# Swaps in a nanobody directed at a SAF domain-containing protein

The starting design was a 115-residue nanobody (VHH) modelled against a SAF domain-containing protein from Lachnospiraceae.

Target sequence: MVLADDITKTDEVMDKYLNGYQVTSFAAESFPGGVNGSLRKGDIVNVYALDPATEVLTLMAENVYVADVYDNAGNKVSTPEEIATSFTIYVTDEEVEQINLAVVYGGVQMYLIVE

Starting nanobody: EVQLVESGGGLVQAGESLRLSCAASGSIADADFAGWYRQPPGKQREGVAAIFRKGTTLYAESVKGRFAISKANAKNTVYLQMNSLRPEDTAVYYCKVVDDGLQYWGQGTQVTVSS

Residues were numbered sequentially along each chain, without an antibody numbering scheme. Binder F33, Y37, L58 and K96 met a target helix carrying M14, Y17 and L18, and binder F52 bridged that helix and the strand residues I44 and Y65. Binder D32 and K54 formed salt bridges with target K41 and D43, respectively.

All structures and binding changes were computed predictions, and none was measured. Each candidate was made from, and compared with, the best design so far, called the parent sequence.

## 1. D32L

Binder D32, in CDR1, paired with target K41 and hydrogen-bonded to Y65 and Y90. In the prediction, D32L was likely a setback. The candidate could not be placed reliably, plausibly because leucine supplies neither the charge nor the hydrogen bonds of aspartate.

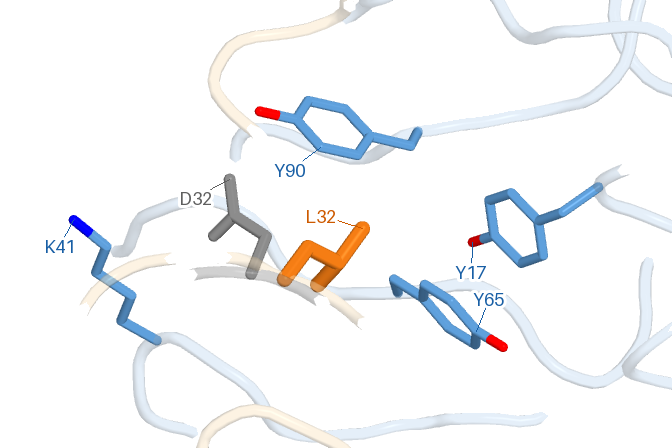
D32L with the old side chain in gray, the new one in orange and target Y17, K41, Y65 and Y90 in blue. The close-ups each come from a single predicted structure, whose polar contacts are dashed; some don't hold up in repeat predictions, and the text doesn't count them.

## 2. L58H

Binder L58, in CDR2, rested against target M14. The swap to histidine weakened predicted binding. The binding mode became uncertain, and a polar imidazole may have been a poor partner for methionine.

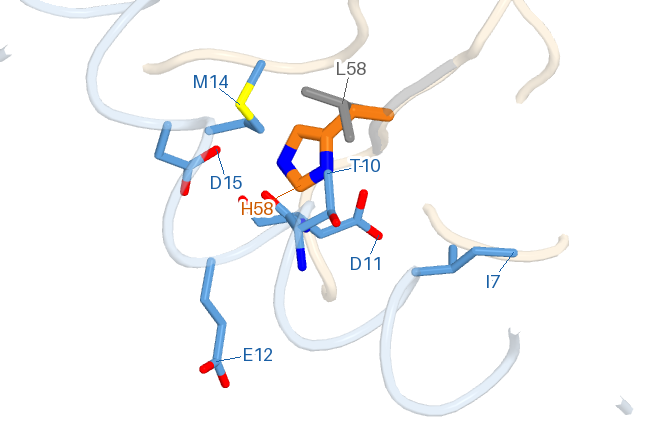
L58H laid onto the parent's pose, near target T10, D11 and M14.

## 3. G101F

Binder G101, in CDR3, only grazed target Y21 and Y90. The modelled G101F mutant looked like a wash. The ring reached target V23, A67 and Y90, but these contacts brought no evident benefit, and the swap was not kept.

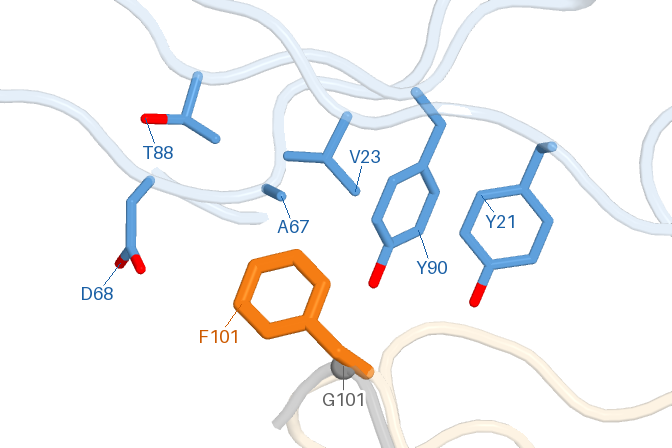
G101F with target Y21, V23, A67 and Y90.

## 4. A50V, L58I and Q103W

In CDR2, binder A50 had no steady contact and L58 touched target M14, while Q103 in CDR3 brushed target Y21. Their combined replacement improved predicted engagement, and this candidate became the parent sequence.

V50 reached target M14, I58 covered V13 and M14, and W103 lay along N19, G20 and Y21, hydrogen-bonding to the last. Binder F33 also gained target Y90, and K96 bonded to the L18 backbone. Fuller burial of the helix may have helped, though this candidate alone could not apportion credit.

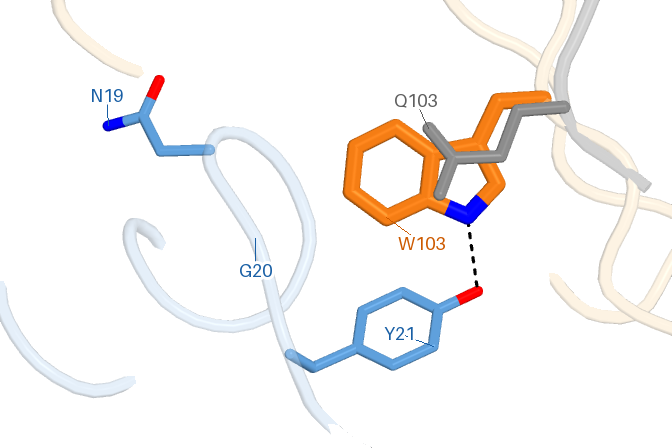
Q103W with target N19, G20 and Y21.

## 5. F33V

Binder F33, in CDR1, sat among target Y17, Y21 and Y90. With valine there, predicted affinity worsened. No dependable pose emerged, probably because valine was too short to span the three tyrosines.

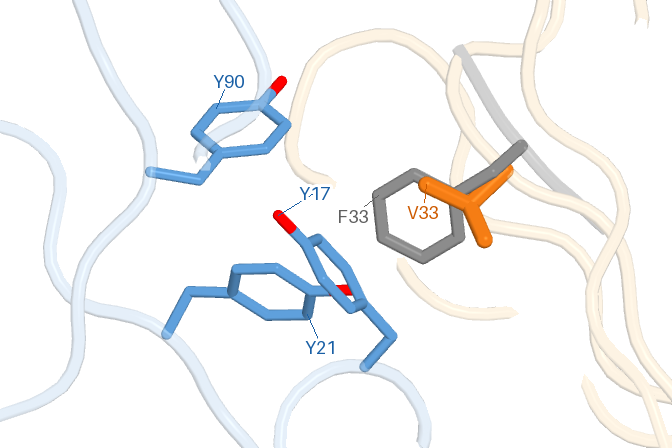
F33V with target Y17, Y21 and Y90.

## 6. T56G

Binder T56, in CDR2, leaned on target I44 and E115. T56G was predicted to be a major setback. The complex was left poorly defined; glycine removes the contacting side chain and may also have loosened the loop.

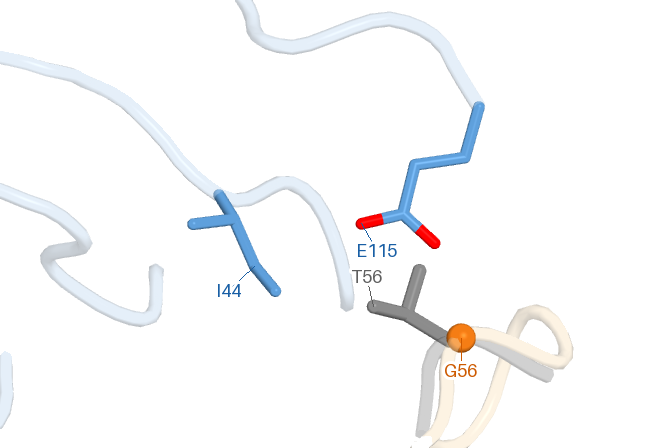
T56G with target I44 and E115.

## 7. R53G, I58D and Y59D

In CDR2, binder R53 lay against target K41 and G42, I58 covered V13 and M14, and Y59 skimmed T10 and M14. Together, the swaps greatly weakened modelled binding and left no trustworthy pose. Two carboxylates near a nonpolar patch on an acidic helix were a plausible cause, but so was the loss of the arginine.

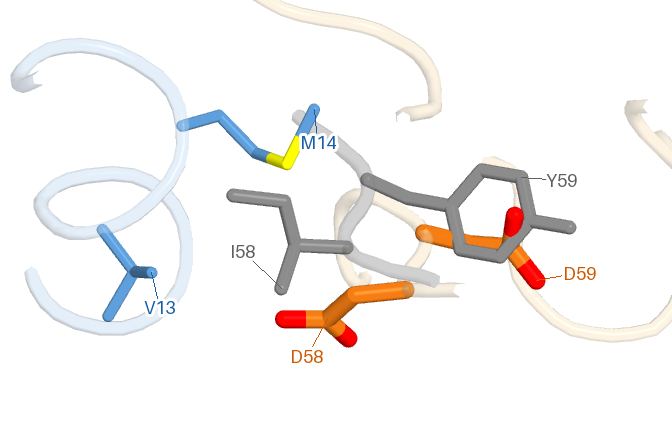
I58D and Y59D with target V13 and M14.

## 8. W103M

Binder W103 lay along target N19, G20 and Y21, with a hydrogen bond to Y21. The W103M mutant looked like a step backward in the prediction. Methionine kept only a faint contact with Y21, apparently replacing little of what the indole had provided.

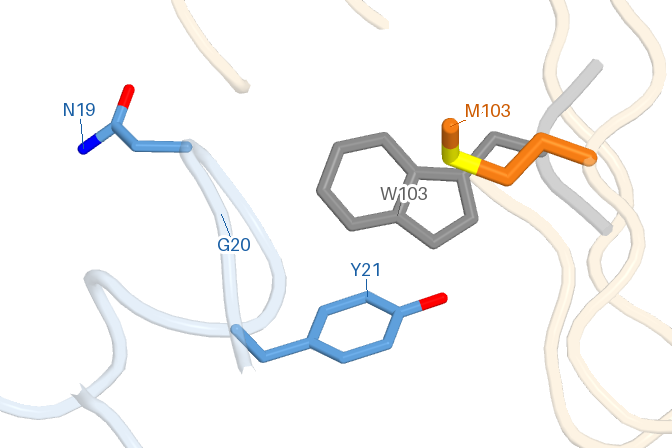
W103M with target N19, G20 and Y21.

## 9. W103Q

This swap returned binder W103, still against target N19 to Y21, to the starting glutamine. Predicted engagement was comparable to that of the parent sequence, which was retained.

Q103 hardly reached target Y21. Binder T56 gained a hydrogen bond to target E115, while V50 lost M14 and K96 lost its bond to L18. Tryptophan therefore seemed dispensable in this background. Glutamine may tolerate solvent better than methionine, but the contacts at 103 did not explain the difference.

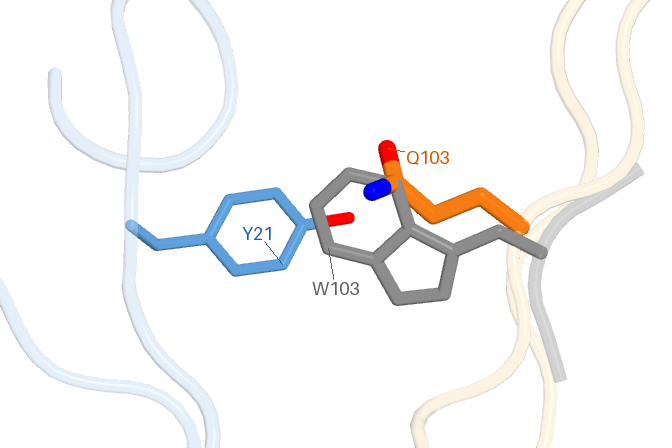
W103Q with target Y21, the parent binder laid onto the new pose.

## 10. V50A

Binder V50 touched target M14. On reversion to alanine, computed affinity fell. The pose became unreliable, suggesting that valine filled useful space beside the helix and had contributed to the gain in candidate 4.

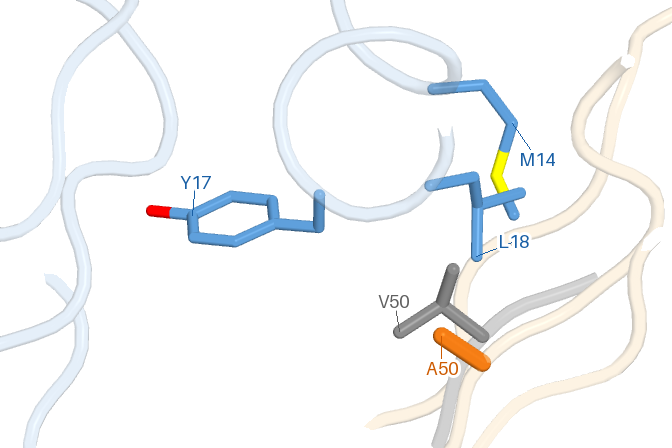
V50A with target M14, Y17 and L18.

## 11. I58Y

Binder I58 covered target V13 and M14. I58Y was likely neutral for predicted binding and was not adopted. Tyrosine kept V13, lost M14 and hydrogen-bonded to N63, perhaps an even trade. Given the histidine result, an aromatic ring alone did not seem sufficient here.

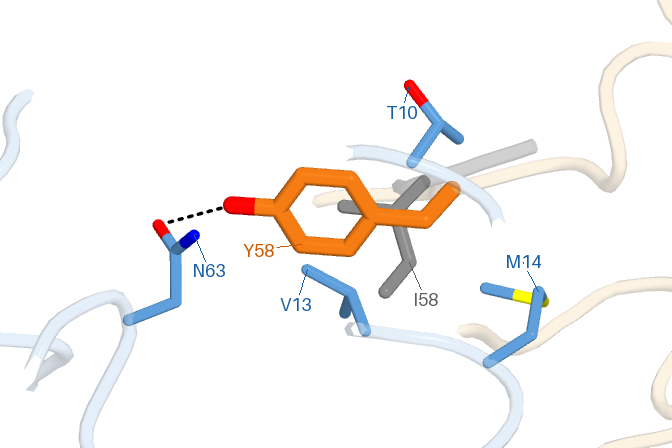
I58Y with target V13, M14 and N63.

## 12. K96Y

Binder K96, in CDR3, hydrogen-bonded to the backbone of target L18. Tyrosine strengthened predicted binding, and the swap was carried forward.

Y96 bonded to the backbone of target Y17 and nestled against Y17 and L18, probably helping by combining a polar anchor with nonpolar burial. Binder R45 also gained a hydrogen bond to target N19, while binder E61 and W103 reached target T10 and Y17, respectively.

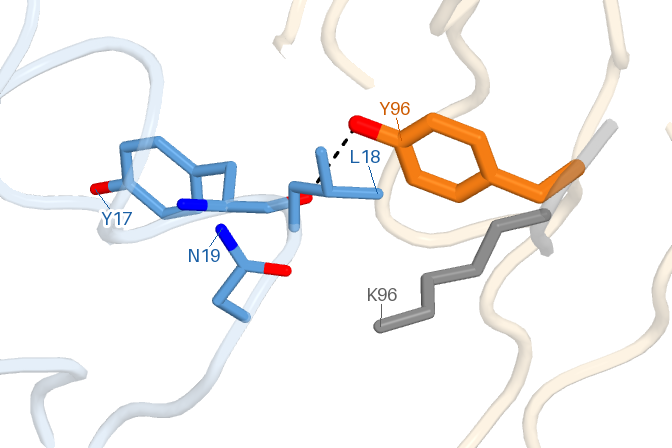
K96Y with target Y17, L18 and N19.

## 13. G101P

Binder G101 made only a glancing contact with target Y90. The modelled G101P mutant looked like a large improvement and became the parent sequence.

Proline itself had no steady contact. Neighbouring binder D100 gave up a salt bridge with target K41 to lie against Y21 and hydrogen-bond to it. Binder K54 gained packing with target D43, and E61 left T10. Since the extra contacts of phenylalanine had not helped, proline probably acted by constraining the shape of CDR3.

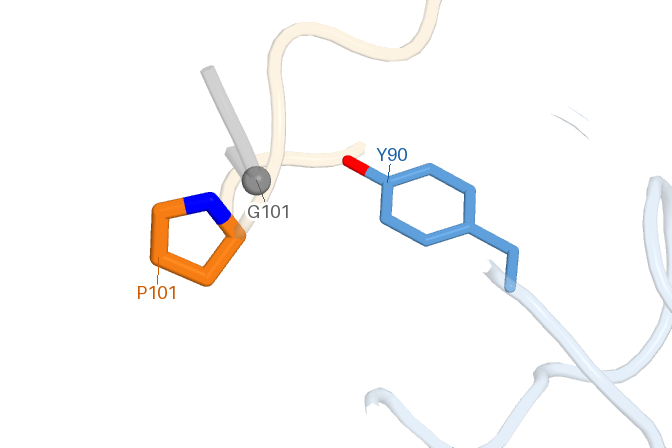
G101P with target Y90.

## 14. R53I, I58F and Y96K

Binder R53 lay by target G42 and the like-charged K41, I58 touched M14, Y17 and N63, and Y96 held Y17 and L18. With all three swapped, predicted engagement was sharply reduced.

I53 moved to target Y65, F58 met V13, M14 and N63, and K96 kept only a bond to the L18 backbone. Binder R45, K54 and D100 also lost packing. Undoing K96Y probably contributed, but the swaps were not separated.

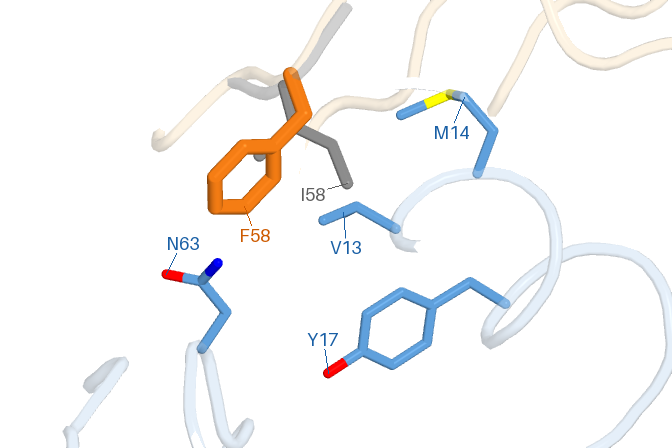
I58F with target V13, M14, Y17 and N63.

## 15. F52Y

Binder F52, in CDR2, was lodged among target Y17, I44 and Y65. With tyrosine, predicted affinity worsened markedly.

The ring kept all three partners, so its own contacts did not explain the drop. Binder K54 and I58 lost packing and Y96 lost its backbone bond, although D32 and E61 gained contacts. The added hydroxyl may have shifted a tightly fitted interface.

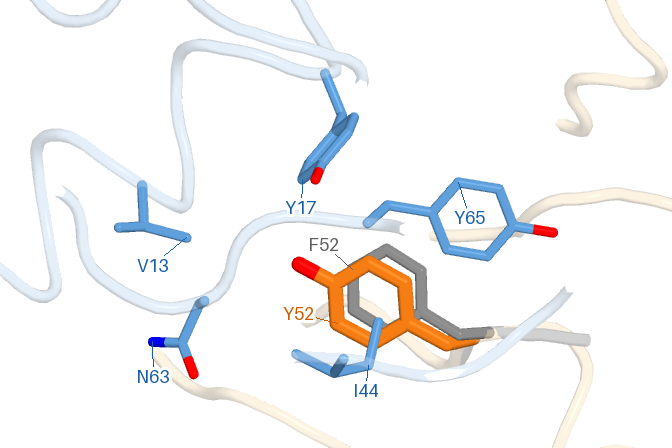
F52Y with target Y17, I44, N63 and Y65.

## 16. V50A, Y96K and W103E

Binder V50 touched target M14 and Y17, Y96 held Y17 and L18, and W103 spanned Y17, L18, G20 and Y21. The three swaps were likely a severe setback for predicted binding.

All three new residues made only marginal contact. Binder R45, K54 and D100 lost interactions, while Y37 and D100 found new hydrogen bonds. Reduced coverage of the helix was the probable cause, with no single swap identifiable as responsible.

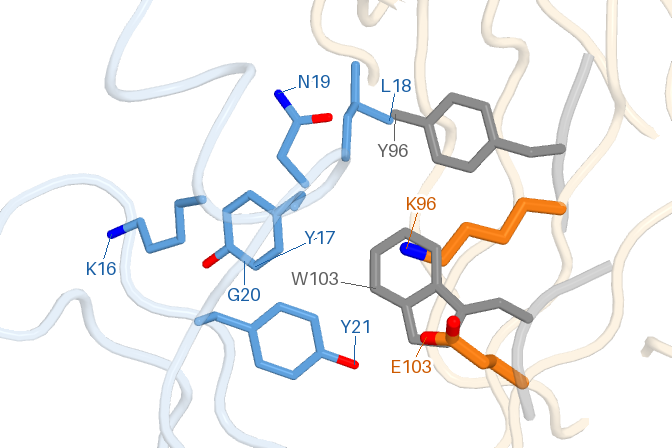
W103E and Y96K with target Y17, L18, G20 and Y21.

## 17. R53H

Binder R53 lay against target G42 and K41, close to the lysine's positive charge. R53H weakened computed binding. Histidine kept both partners and added Y65, and binder D32 gained contacts with target Y90. The contacts did not account for the loss, and easing the apparent repulsion brought no net benefit.

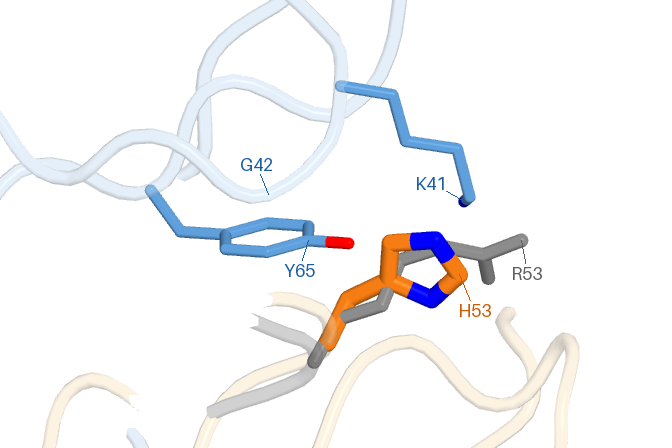
R53H with target K41, G42 and Y65.

## 18. F52M, K54R and D100S

Binder F52 sat among target Y17, I44 and Y65, K54 touched G42 and paired with D43, and D100 met Y21 and Y90. The triple mutant looked like a large step backward in the prediction. Its placement was uncertain. Losing the central ring or the aspartate's contacts could have mattered, though no swap was tested alone.

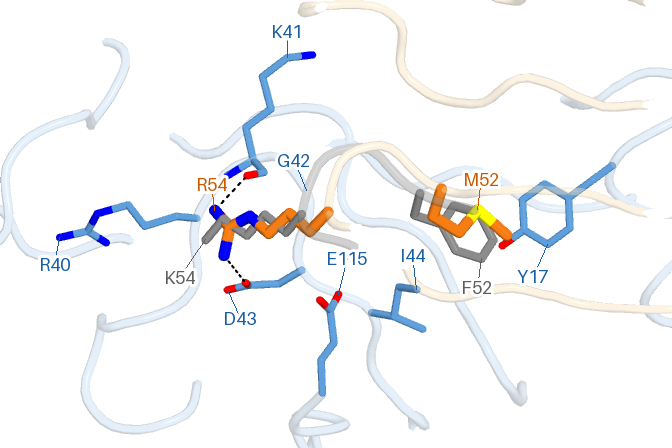
K54R and F52M with target Y17, G42, D43 and I44.

## What the predictions favor

The best design was candidate 13, carrying A50V, L58I, K96Y, G101P and Q103W. Its interface was confidently modelled, and its predicted binding was far better than that of the starting design.

Final nanobody: EVQLVESGGGLVQAGESLRLSCAASGSIADADFAGWYRQPPGKQREGVAVIFRKGTTIYAESVKGRFAISKANAKNTVYLQMNSLRPEDTAVYYCYVVDDPLWYWGQGTQVTVSS

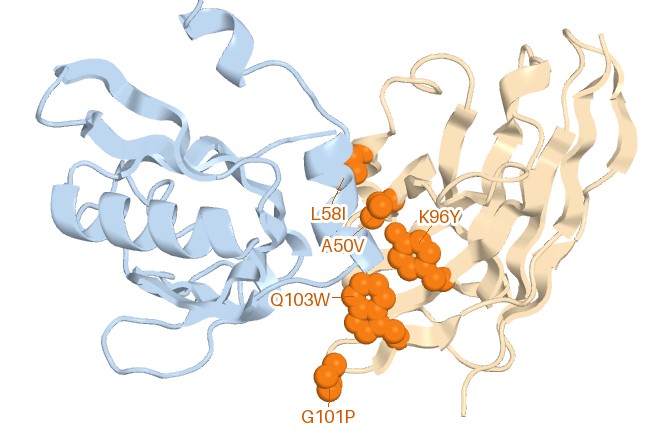
The final complex, with the target in pale blue, the binder in pale orange and side chains changed from the start as orange spheres.

The predictions favored nonpolar coverage of target M14, Y17 and L18, with valine at binder 50, tyrosine at 96 and isoleucine at 58, where tyrosine was also tolerated. Phenylalanines at binder 33 and 52 best suited the target's tyrosine-rich surface. Around this core, they favored binder D32 opposite target K41 and Y65, T56 against I44 and E115, and arginine over histidine at 53. The K54 salt bridge to target D43 persisted but was never tested alone. In CDR3, proline at 101 was preferred, probably for loop shape, while 103 accepted tryptophan or glutamine when they were compared.

The predictions disfavored smaller side chains at binder 33, 50 and 56, leucine at 32, histidine at 58, methionine at 103 and, strongly, an added hydroxyl at 52.